The target is an inactive leucine-rich repeat receptor-like protein kinase from Lamiales, possibly a single domain of it.

Target sequence: MLLCLSWSLLIWDTHELQSSQTQVLLQLRKQLEYPKPLDYWLNPGIDLCFASSPQVNITCSNNFVTEIRVFGDKQSRDGNFNGIPVPYKTLSQNFSMDSLVATLSRLNSLRVLSLVSLGIWGPIPDKIHRLQSLEHLDLSWNFLYGSVPQTLPRIVKLQILKLDGNFLNGTLPGQFDSFFGSYKFKS

Starting minibinder: MKYNYDGEIVKQRIIEINGYEVEATQFISKEGYKKLALYFIELKLTILLGPLTDEEFEEVIESI

Co-folded model of the target and the binder:
């Protein structure tokens, strides 16, 4: 008549992520150039599904990642007065938005993705539609440019797309044309 | 789904983008930014953009 019931209740929720899911998260951290809020992901024995911080939240279901929320300190705008980007806060020239999307597409259960103020730059690639399970996508306060891709409606579950604080169609000043590209305000 | 605006609605218009009926809403967020929400009624999708000036808001509407 010992404490057997209390011990079995403690272990039924402790599922480890599949190693492939963990590998995708570690690749994501590398592609984002090792932001300091993600340093704790390397702690031995950590369960990323249950560890969080004010800047980082990972949610899982059935040992698969369903939500990723990462908030950085590389905000693209200095406020609401001039909207001029601060280019020194972008990720390096080794960063690729195409590669980021390809990595995230390996998370087949991903419903919520927030990558905010992380220095992400580039056009939003057509392959964004490969994230078929997304319901919410937040890429706000980054250095994205160009237009919203025509493939976006193929994400049939998508309900919210936050792109505020970027440099999409009609929001880019001309001083960054050579690096970010320029999109016209007419047609 | 319609976005729950976290602030004051400034202006709303029904427009068409690529054959979709869109409710375009200019609002002031709780942080004080004038933003644009595009609610694609058929898709039940809201896209958030901005911050935008009043002139940029009109330009985006006309360029679509």
């Amino acid at each position: 008549m010992l404490l057997c019931l209390s011990w079995s209740l403690l272990i039924w929720d402790t599922h480890e992520l599949q190693s492939s899911q963990t590998q995708v998260l570690l690749q994501l951290r590398k592609q984002l150039e090792y932001p300091k809020p993600l340093d704790y992901w390397l702690n031995p024995g950590i369960d990323l599904c249950f560890a969080s911080s004010p800047q980082v939240n990972i949610t899982c279901s059935n040992n698969f990642v369903t939500e990723i929320r990462v908030f950085g300190d590389k905000q693209s705008r200095d406020g609401n007065f001039n909207g001029i980007p601060v280019p020194y806060k972008t990720l390096s020239q080794n960063f690729s938005m195409d590669s980021l999307v390809a990595t995230l597409s390996r998370l087949n259960s991903l419903r919520v993705l927030s990558l905010v103020s992380l220095g992400i730059w580039g056009p939003i690639p057509d392959k964004i539609h490969r994230l078929q399970s997304l319901e919410h996508l937040d890429l706000s306060w980054n250095f994205l440019y160009g237009s919203v891709p025509q493939t976006l409606p193929r994400i049939v579950k998508l309900q919210i797309l936050k792109l505020d604080g970027n440099f999409l169609n009609g929001t880019l000043p001309g001083q960054f044309d050579s690096f970010f590209g320029s999109y016209k305000f007419k047609s | 789904m319609k976005y729950n605006y976290d602030g004051e609605i400034v202006k709303q218009r029904i427009i068409e983008i690529n054959g979709y009926e869109v409710e375009a809403t200019q609002f002031i967020s709780k942080e004080g930014y004038k933003k644009l929400a595009l609610y694609f009624i058929e898709l039940k999708l809201t896209i958030l953009l901005g911050p935008l000036t009043d002139e940029e808001f009109e330009e985006v509407i006309e360029s679509i």

All structures and binding outcomes here are computed predictions rather than measurements.

## Mutant 1: position 18

The substitution is asparagine 18 to threonine, in a binder loop where Asn18 only grazes the target's Gln150. The mutant ranks far lower than the starting design, which remains the incumbent. It cannot be placed reliably on the target, and such a faint original contact does not explain so large a loss.

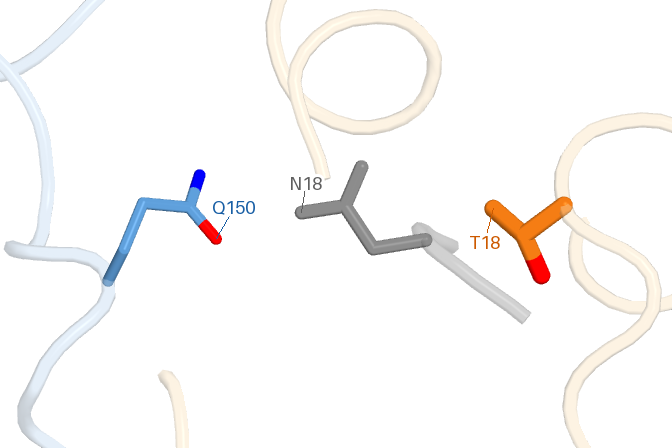
Asparagine 18 to threonine, overlaid on the earlier pose near target Gln150, with the old side chain gray, the new one orange and the target blue. Each close-up shows one of several predicted models, with close polar atoms joined by dashes; a bond that most other predictions lack is treated as absent in the text.

## Mutant 2: position 45

This mutant changes leucine 45 to valine in the binder's fourth strand, where Leu45 rests against target Leu158, Gln159 and Ile160. It is a much poorer predicted binder. Valine keeps Leu158 and Gln159 but loses Ile160, suggesting that a hydrophobic side chain here also needs enough reach.

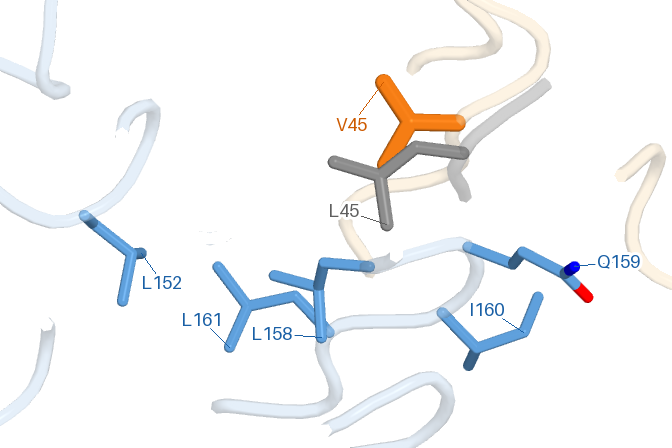
Leucine 45 to valine, beside target Leu158, Gln159 and Ile160.

## Mutant 3: positions 44 and 48

The fourth strand takes two substitutions, lysine 44 to glutamate and leucine 48 to phenylalanine. Lys44 only brushes target Leu158 and Gln159. Leu48 leans on target Lys162 and forms backbone hydrogen bonds with Leu161, Leu163 and Asp164.

The pair is predicted to stabilize the complex, and this mutant becomes the incumbent. Glu44 stays peripheral, while Phe48 keeps leucine's contacts and adds target Ile160. The binder also shifts: its Ile15 meets target Phe176, and its Asn18 and Tyr20 meet target Phe180, although its Lys35 loses packing against target Asp164. The broad ring may help by spanning neighboring side chains on the target strand, but this mutant alone cannot divide the credit.

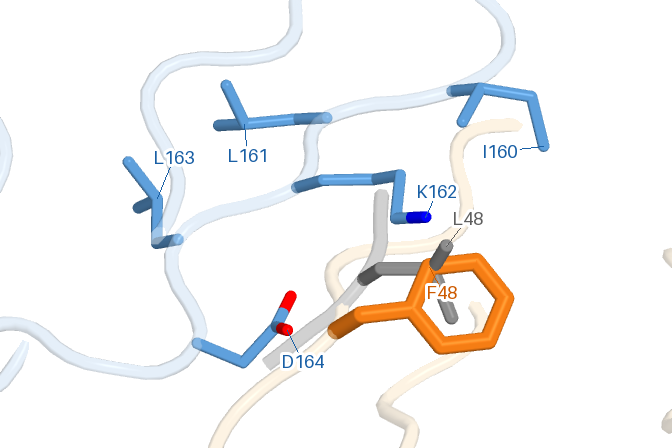
Leucine 48 to phenylalanine, alongside target Ile160 through Asp164.

## Mutant 4: position 48

Changing phenylalanine 48 to leucine removes the ring lying against target Ile160 and Lys162, while leaving the binder's Glu44 in place. The mutant ranks lower than the incumbent. The backbone hydrogen bonds persist, but the Ile160 contact goes and the pose shifts, parting binder Ile15 and Ile17 from target Phe176, and binder Asn18 from target Phe180. This isolates a benefit of Phe48, which may hold the binder at an angle that favors contacts elsewhere.

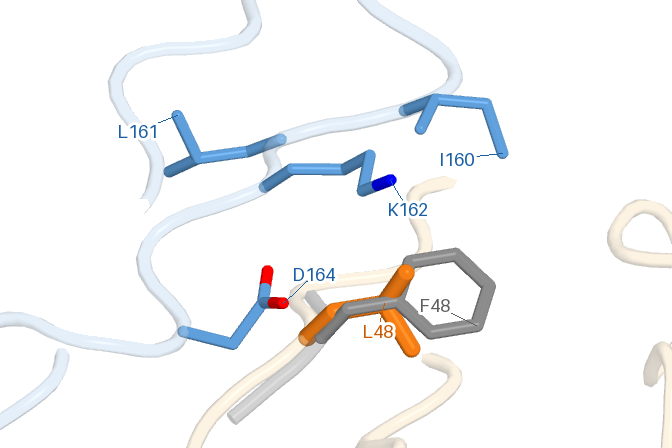
Phenylalanine 48 to leucine, with target Ile160, Leu161, Lys162 and Asp164.

## Mutant 5: positions 17 and 45

Isoleucine 17 to tryptophan comes with leucine 45 to glutamate. Ile17, in the binder's first strand, touches target Phe176, and Leu45 covers target Leu158 through Ile160. The combination is predicted to be severely damaging, and no dependable binding pose emerges. Burying a charge at 45 or crowding the interface at 17 could each be responsible.

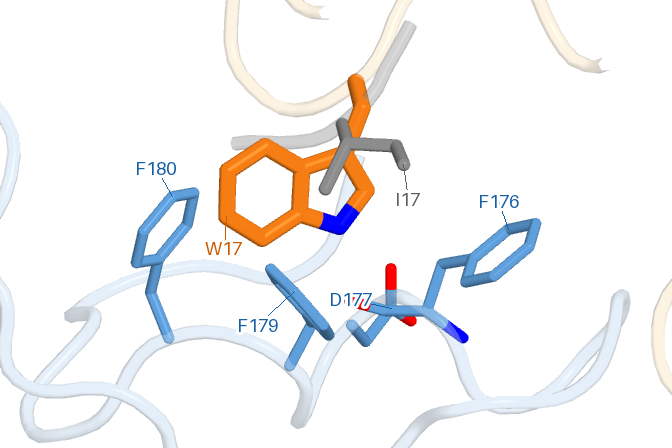
Isoleucine 17 to tryptophan, overlaid on the earlier pose near target Phe176, Asp177, Phe179 and Phe180.

## Mutant 6: position 45

Here the only substitution is leucine 45 to histidine, at the contact with target Leu158, Gln159 and Ile160. The mutant is expected to be a much weaker binder. Its placement is too uncertain to show new contacts, but a flat, polar ring is plausibly a poor match for this largely aliphatic patch.

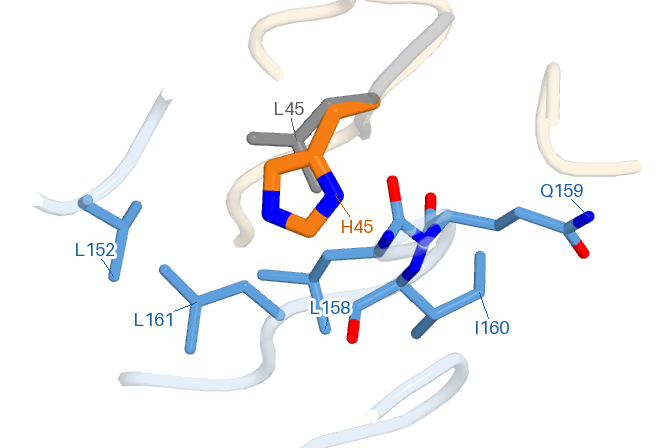
Leucine 45 to histidine, superimposed on the earlier pose beside target Leu158 through Leu161.

## Mutant 7: position 18

The binder loop changes from asparagine 18 to tyrosine. In the incumbent, Asn18 lies against target Phe180. The mutant ranks far lower and has no well-defined position on the target. An aromatic neighbor evidently does not guarantee a place for another ring. Since the much smaller threonine also fared badly, the loop may depend on asparagine's backbone preferences or hydrogen bonding.

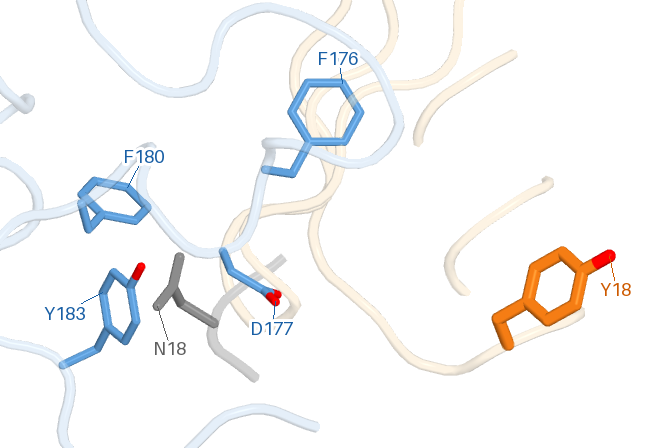
Asparagine 18 to tyrosine, overlaid on the earlier pose near target Phe176, Asp177, Phe180 and Tyr183.

## Mutant 8: position 26

The substitution is glutamine 26 to leucine in the binder's second strand, where Gln26 has no persistent contact with the target. It is predicted to be advantageous, and Leu26 joins Glu44 and Phe48 in the new incumbent. Leucine makes no lasting target contact either, so the contacts do not explain the gain. One possibility is that it steadies the binder's own fold.

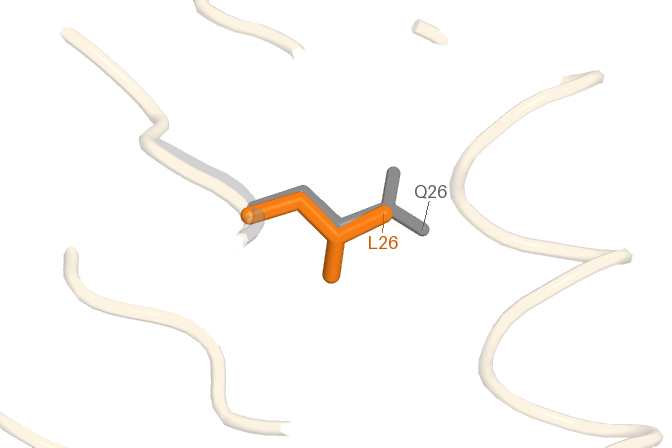
Glutamine 26 to leucine, with no target residue near enough to be drawn.

## Mutant 9: positions 36 and 47

Leucine 36 to phenylalanine is paired with isoleucine 47 to methionine. Leu36, in the binder's third strand, touches target Phe176, while Ile47 sits against target Leu161 and Phe179.

The result is a poorer predicted binder. Both positions keep their partners, with Phe36 adding target Thr171 and Met47 adding target Phe180, but binder Asn18 loses a hydrogen bond to the backbone of target Asp177. The new side chains may disturb an already close fit, so extra contacts need not mean improvement.

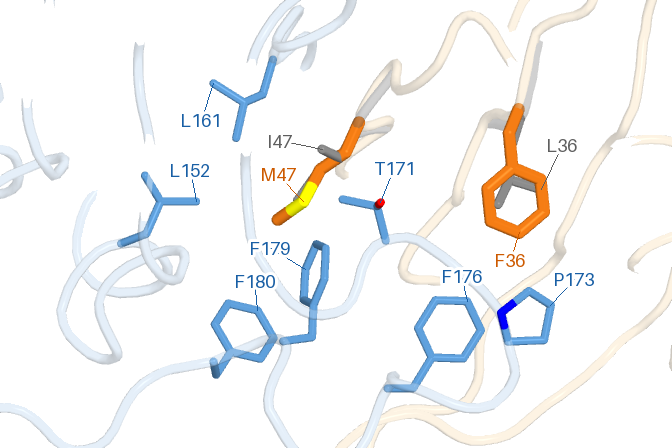
Leucine 36 to phenylalanine and isoleucine 47 to methionine, among target Leu161, Thr171, Phe176, Phe179 and Phe180.

## Mutant 10: position 3

Changing tyrosine 3 to phenylalanine removes the hydroxyl from a binder loop residue that touches target Ile160. The substitution is predicted to be tolerated, ranking about level with the incumbent, which is retained. Phe3 keeps the contact, suggesting that the hydroxyl contributes little.

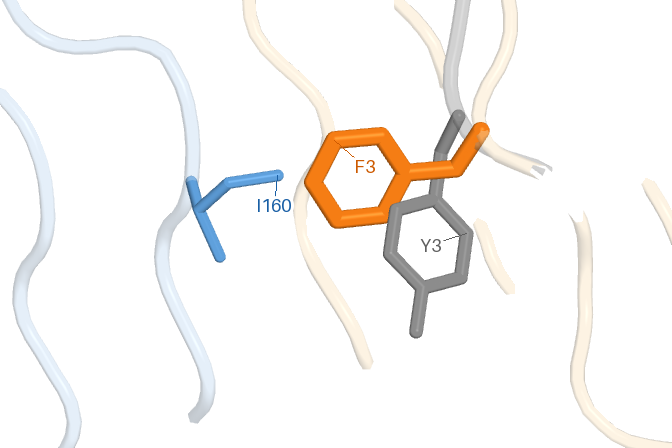
Tyrosine 3 to phenylalanine, next to target Ile160.

## Mutant 11: positions 45 and 60

This mutant combines leucine 45 to valine with valine 60 to tryptophan. Leu45 contacts target Leu158 through Ile160, and Val60, in the binder's helix, meets target Pro173. Together the substitutions are predicted to destabilize the complex.

Trp60 spreads over target Thr171, Leu172, Pro173 and Phe176 and hydrogen-bonds to the Thr171 backbone, while binder Glu59 reaches Pro173. However, Val45 again misses Ile160, binder Ile15 leaves Phe176, and binder Asn18 loses target Asp177 and Phe180. Valine was harmful alone in the starting design, so the tryptophan's own effect is unresolved.

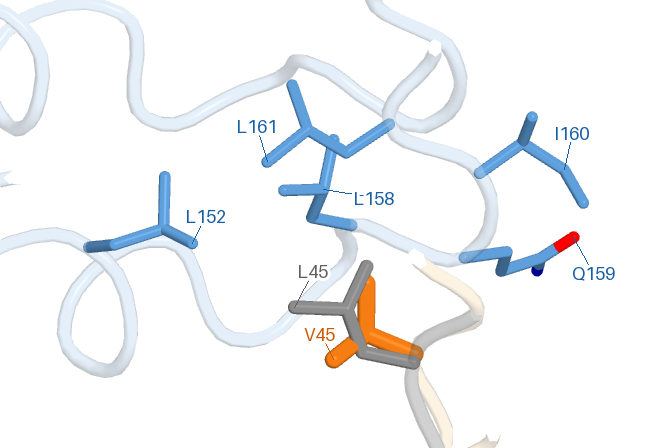
Leucine 45 to valine, with target Leu152 and Leu158 through Leu161.

## Mutant 12: positions 18 and 45

Asparagine 18 to methionine accompanies leucine 45 to tyrosine. Asn18 bonds to the backbone of target Asp177 and touches Phe180, while Leu45 lies along target Leu158 through Ile160. A far weaker binder is expected, and no bound arrangement can be trusted. Methionine cannot donate asparagine's side-chain hydrogen bond and tyrosine may be too bulky, but their effects are not separable here.

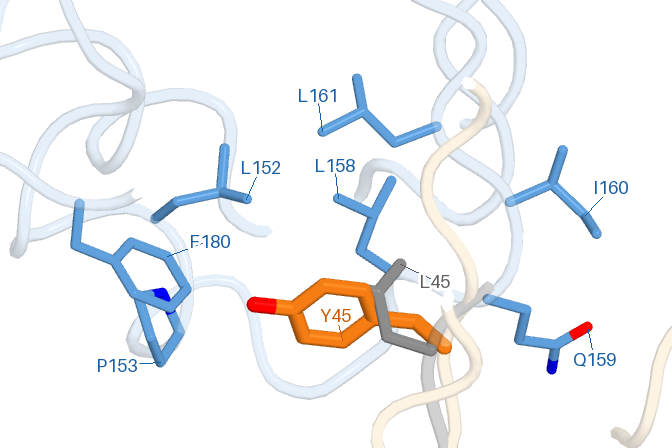
Leucine 45 to tyrosine, overlaid on the earlier pose near target Leu152, Pro153, Leu158 through Leu161 and Phe180.

## Mutant 13: positions 47 and 55

The substitutions are isoleucine 47 to methionine and glutamate 55 to lysine. Ile47 contacts target Leu161 and Phe179, whereas Glu55, in the binder's helix, has no regular target partner. The mutant ranks lower. Met47 keeps the same partners and Lys55 gains none, leaving the drop unexplained by contacts. Both mutants carrying Met47 fall behind, which may reflect isoleucine's suitability for a strand, though neither tests it alone.

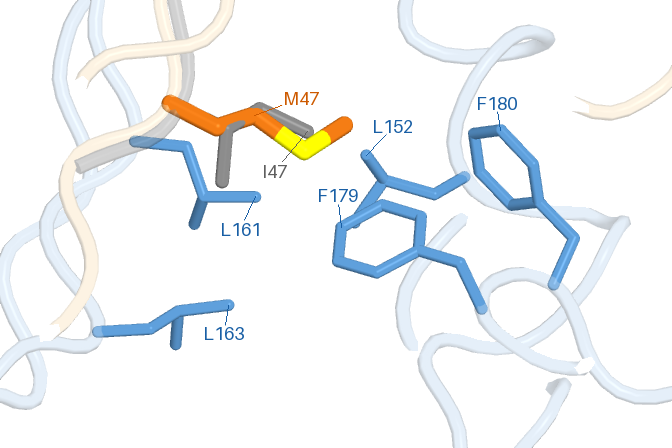
Isoleucine 47 to methionine, among target Leu152, Leu161, Leu163, Phe179 and Phe180.

## Mutant 14: position 45

Leucine 45 to tyrosine now appears alone, replacing the side chain that meets target Leu158, Gln159 and Ile160. It is predicted to be highly damaging, with no reliable placement on the target. The large ring probably does not fit where leucine does. Tyrosine is therefore enough to account for mutant 12, which says little about Met18.

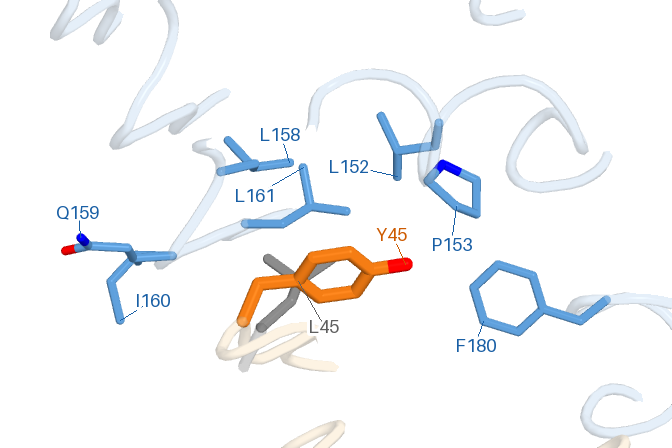
Leucine 45 to tyrosine, with target Leu152, Pro153, Leu158 through Leu161 and Phe180.

## Mutant 15: positions 40 and 45

Phenylalanine 40 to tyrosine is combined with leucine 45 to methionine. Phe40, in the binder's third strand, nestles against target Phe179 and Phe180, and Leu45 spans target Leu158 through Ile160. The mutant is a poorer predicted binder than the incumbent.

Tyr40 holds no consistent target contact, and Met45 keeps only Leu158. The pose shifts: binder Ile15 trades target Phe176 for Phe185, binder Ile17 also leaves Phe176, and binder Asn18 loses its bond to target Asp177. Either a hydroxyl in a hydrophobic cluster or the loss of leucine's branched shape could be the cause.

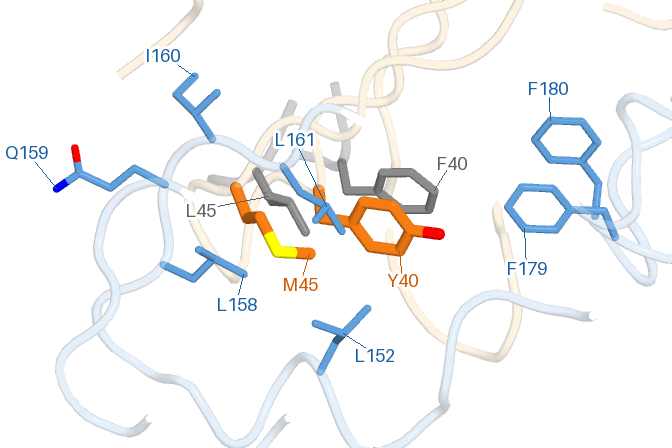
Phenylalanine 40 to tyrosine and leucine 45 to methionine, near target Leu158 through Leu161, Phe179 and Phe180.

## The final design and what the target favors

The best design is mutant 8, a better predicted binder than the start. It carries glutamine 26 to leucine, lysine 44 to glutamate and leucine 48 to phenylalanine.

Final sequence: MKYNYDGEIVKQRIIEINGYEVEATLFISKEGYKKLALYFIELELTIFLGPLTDEEFEEVIESI

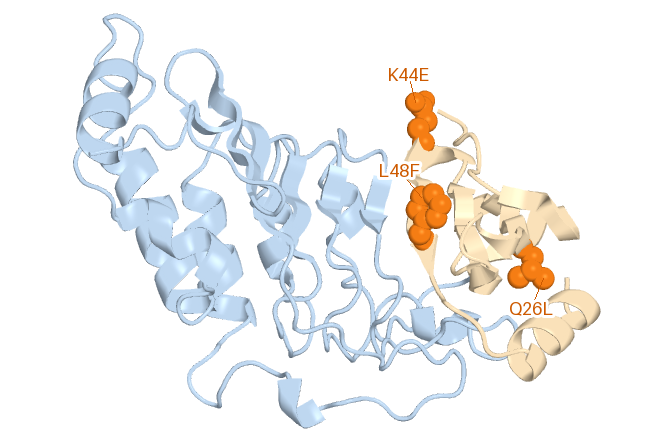
The final complex, with the target pale blue, the binder pale orange and side chains that differ from the start as orange spheres.

The predictions favor a binder that pairs with the target's strand, using backbone hydrogen bonds from binder Thr46, Phe48 and Gly50 to the target stretch from Gln159 to Gly165. Along this edge they prefer leucine at binder position 45 and phenylalanine over leucine at 48, both reaching target Ile160. Either tyrosine or phenylalanine serves at position 3, and binder Lys35 forms a salt bridge with target Asp164.

They also favor hydrophobic cover for target Phe176, Phe179 and Phe180, supplied by binder Ile15, Ile17, Tyr20, Leu36, Leu38, Phe40, Ile47 and Leu49, although none of these was substituted alone. Nearby, the binder's Asn18 bonds to the target backbone and its helix rests on target Pro173. Away from the target, leucine is preferred to glutamine at position 26.

The predictions argue most clearly against valine, histidine or tyrosine at binder position 45, and threonine or tyrosine at 18. More tentatively, they discourage combinations that gain new contacts at the expense of the existing fit around target Phe176 and Asp177.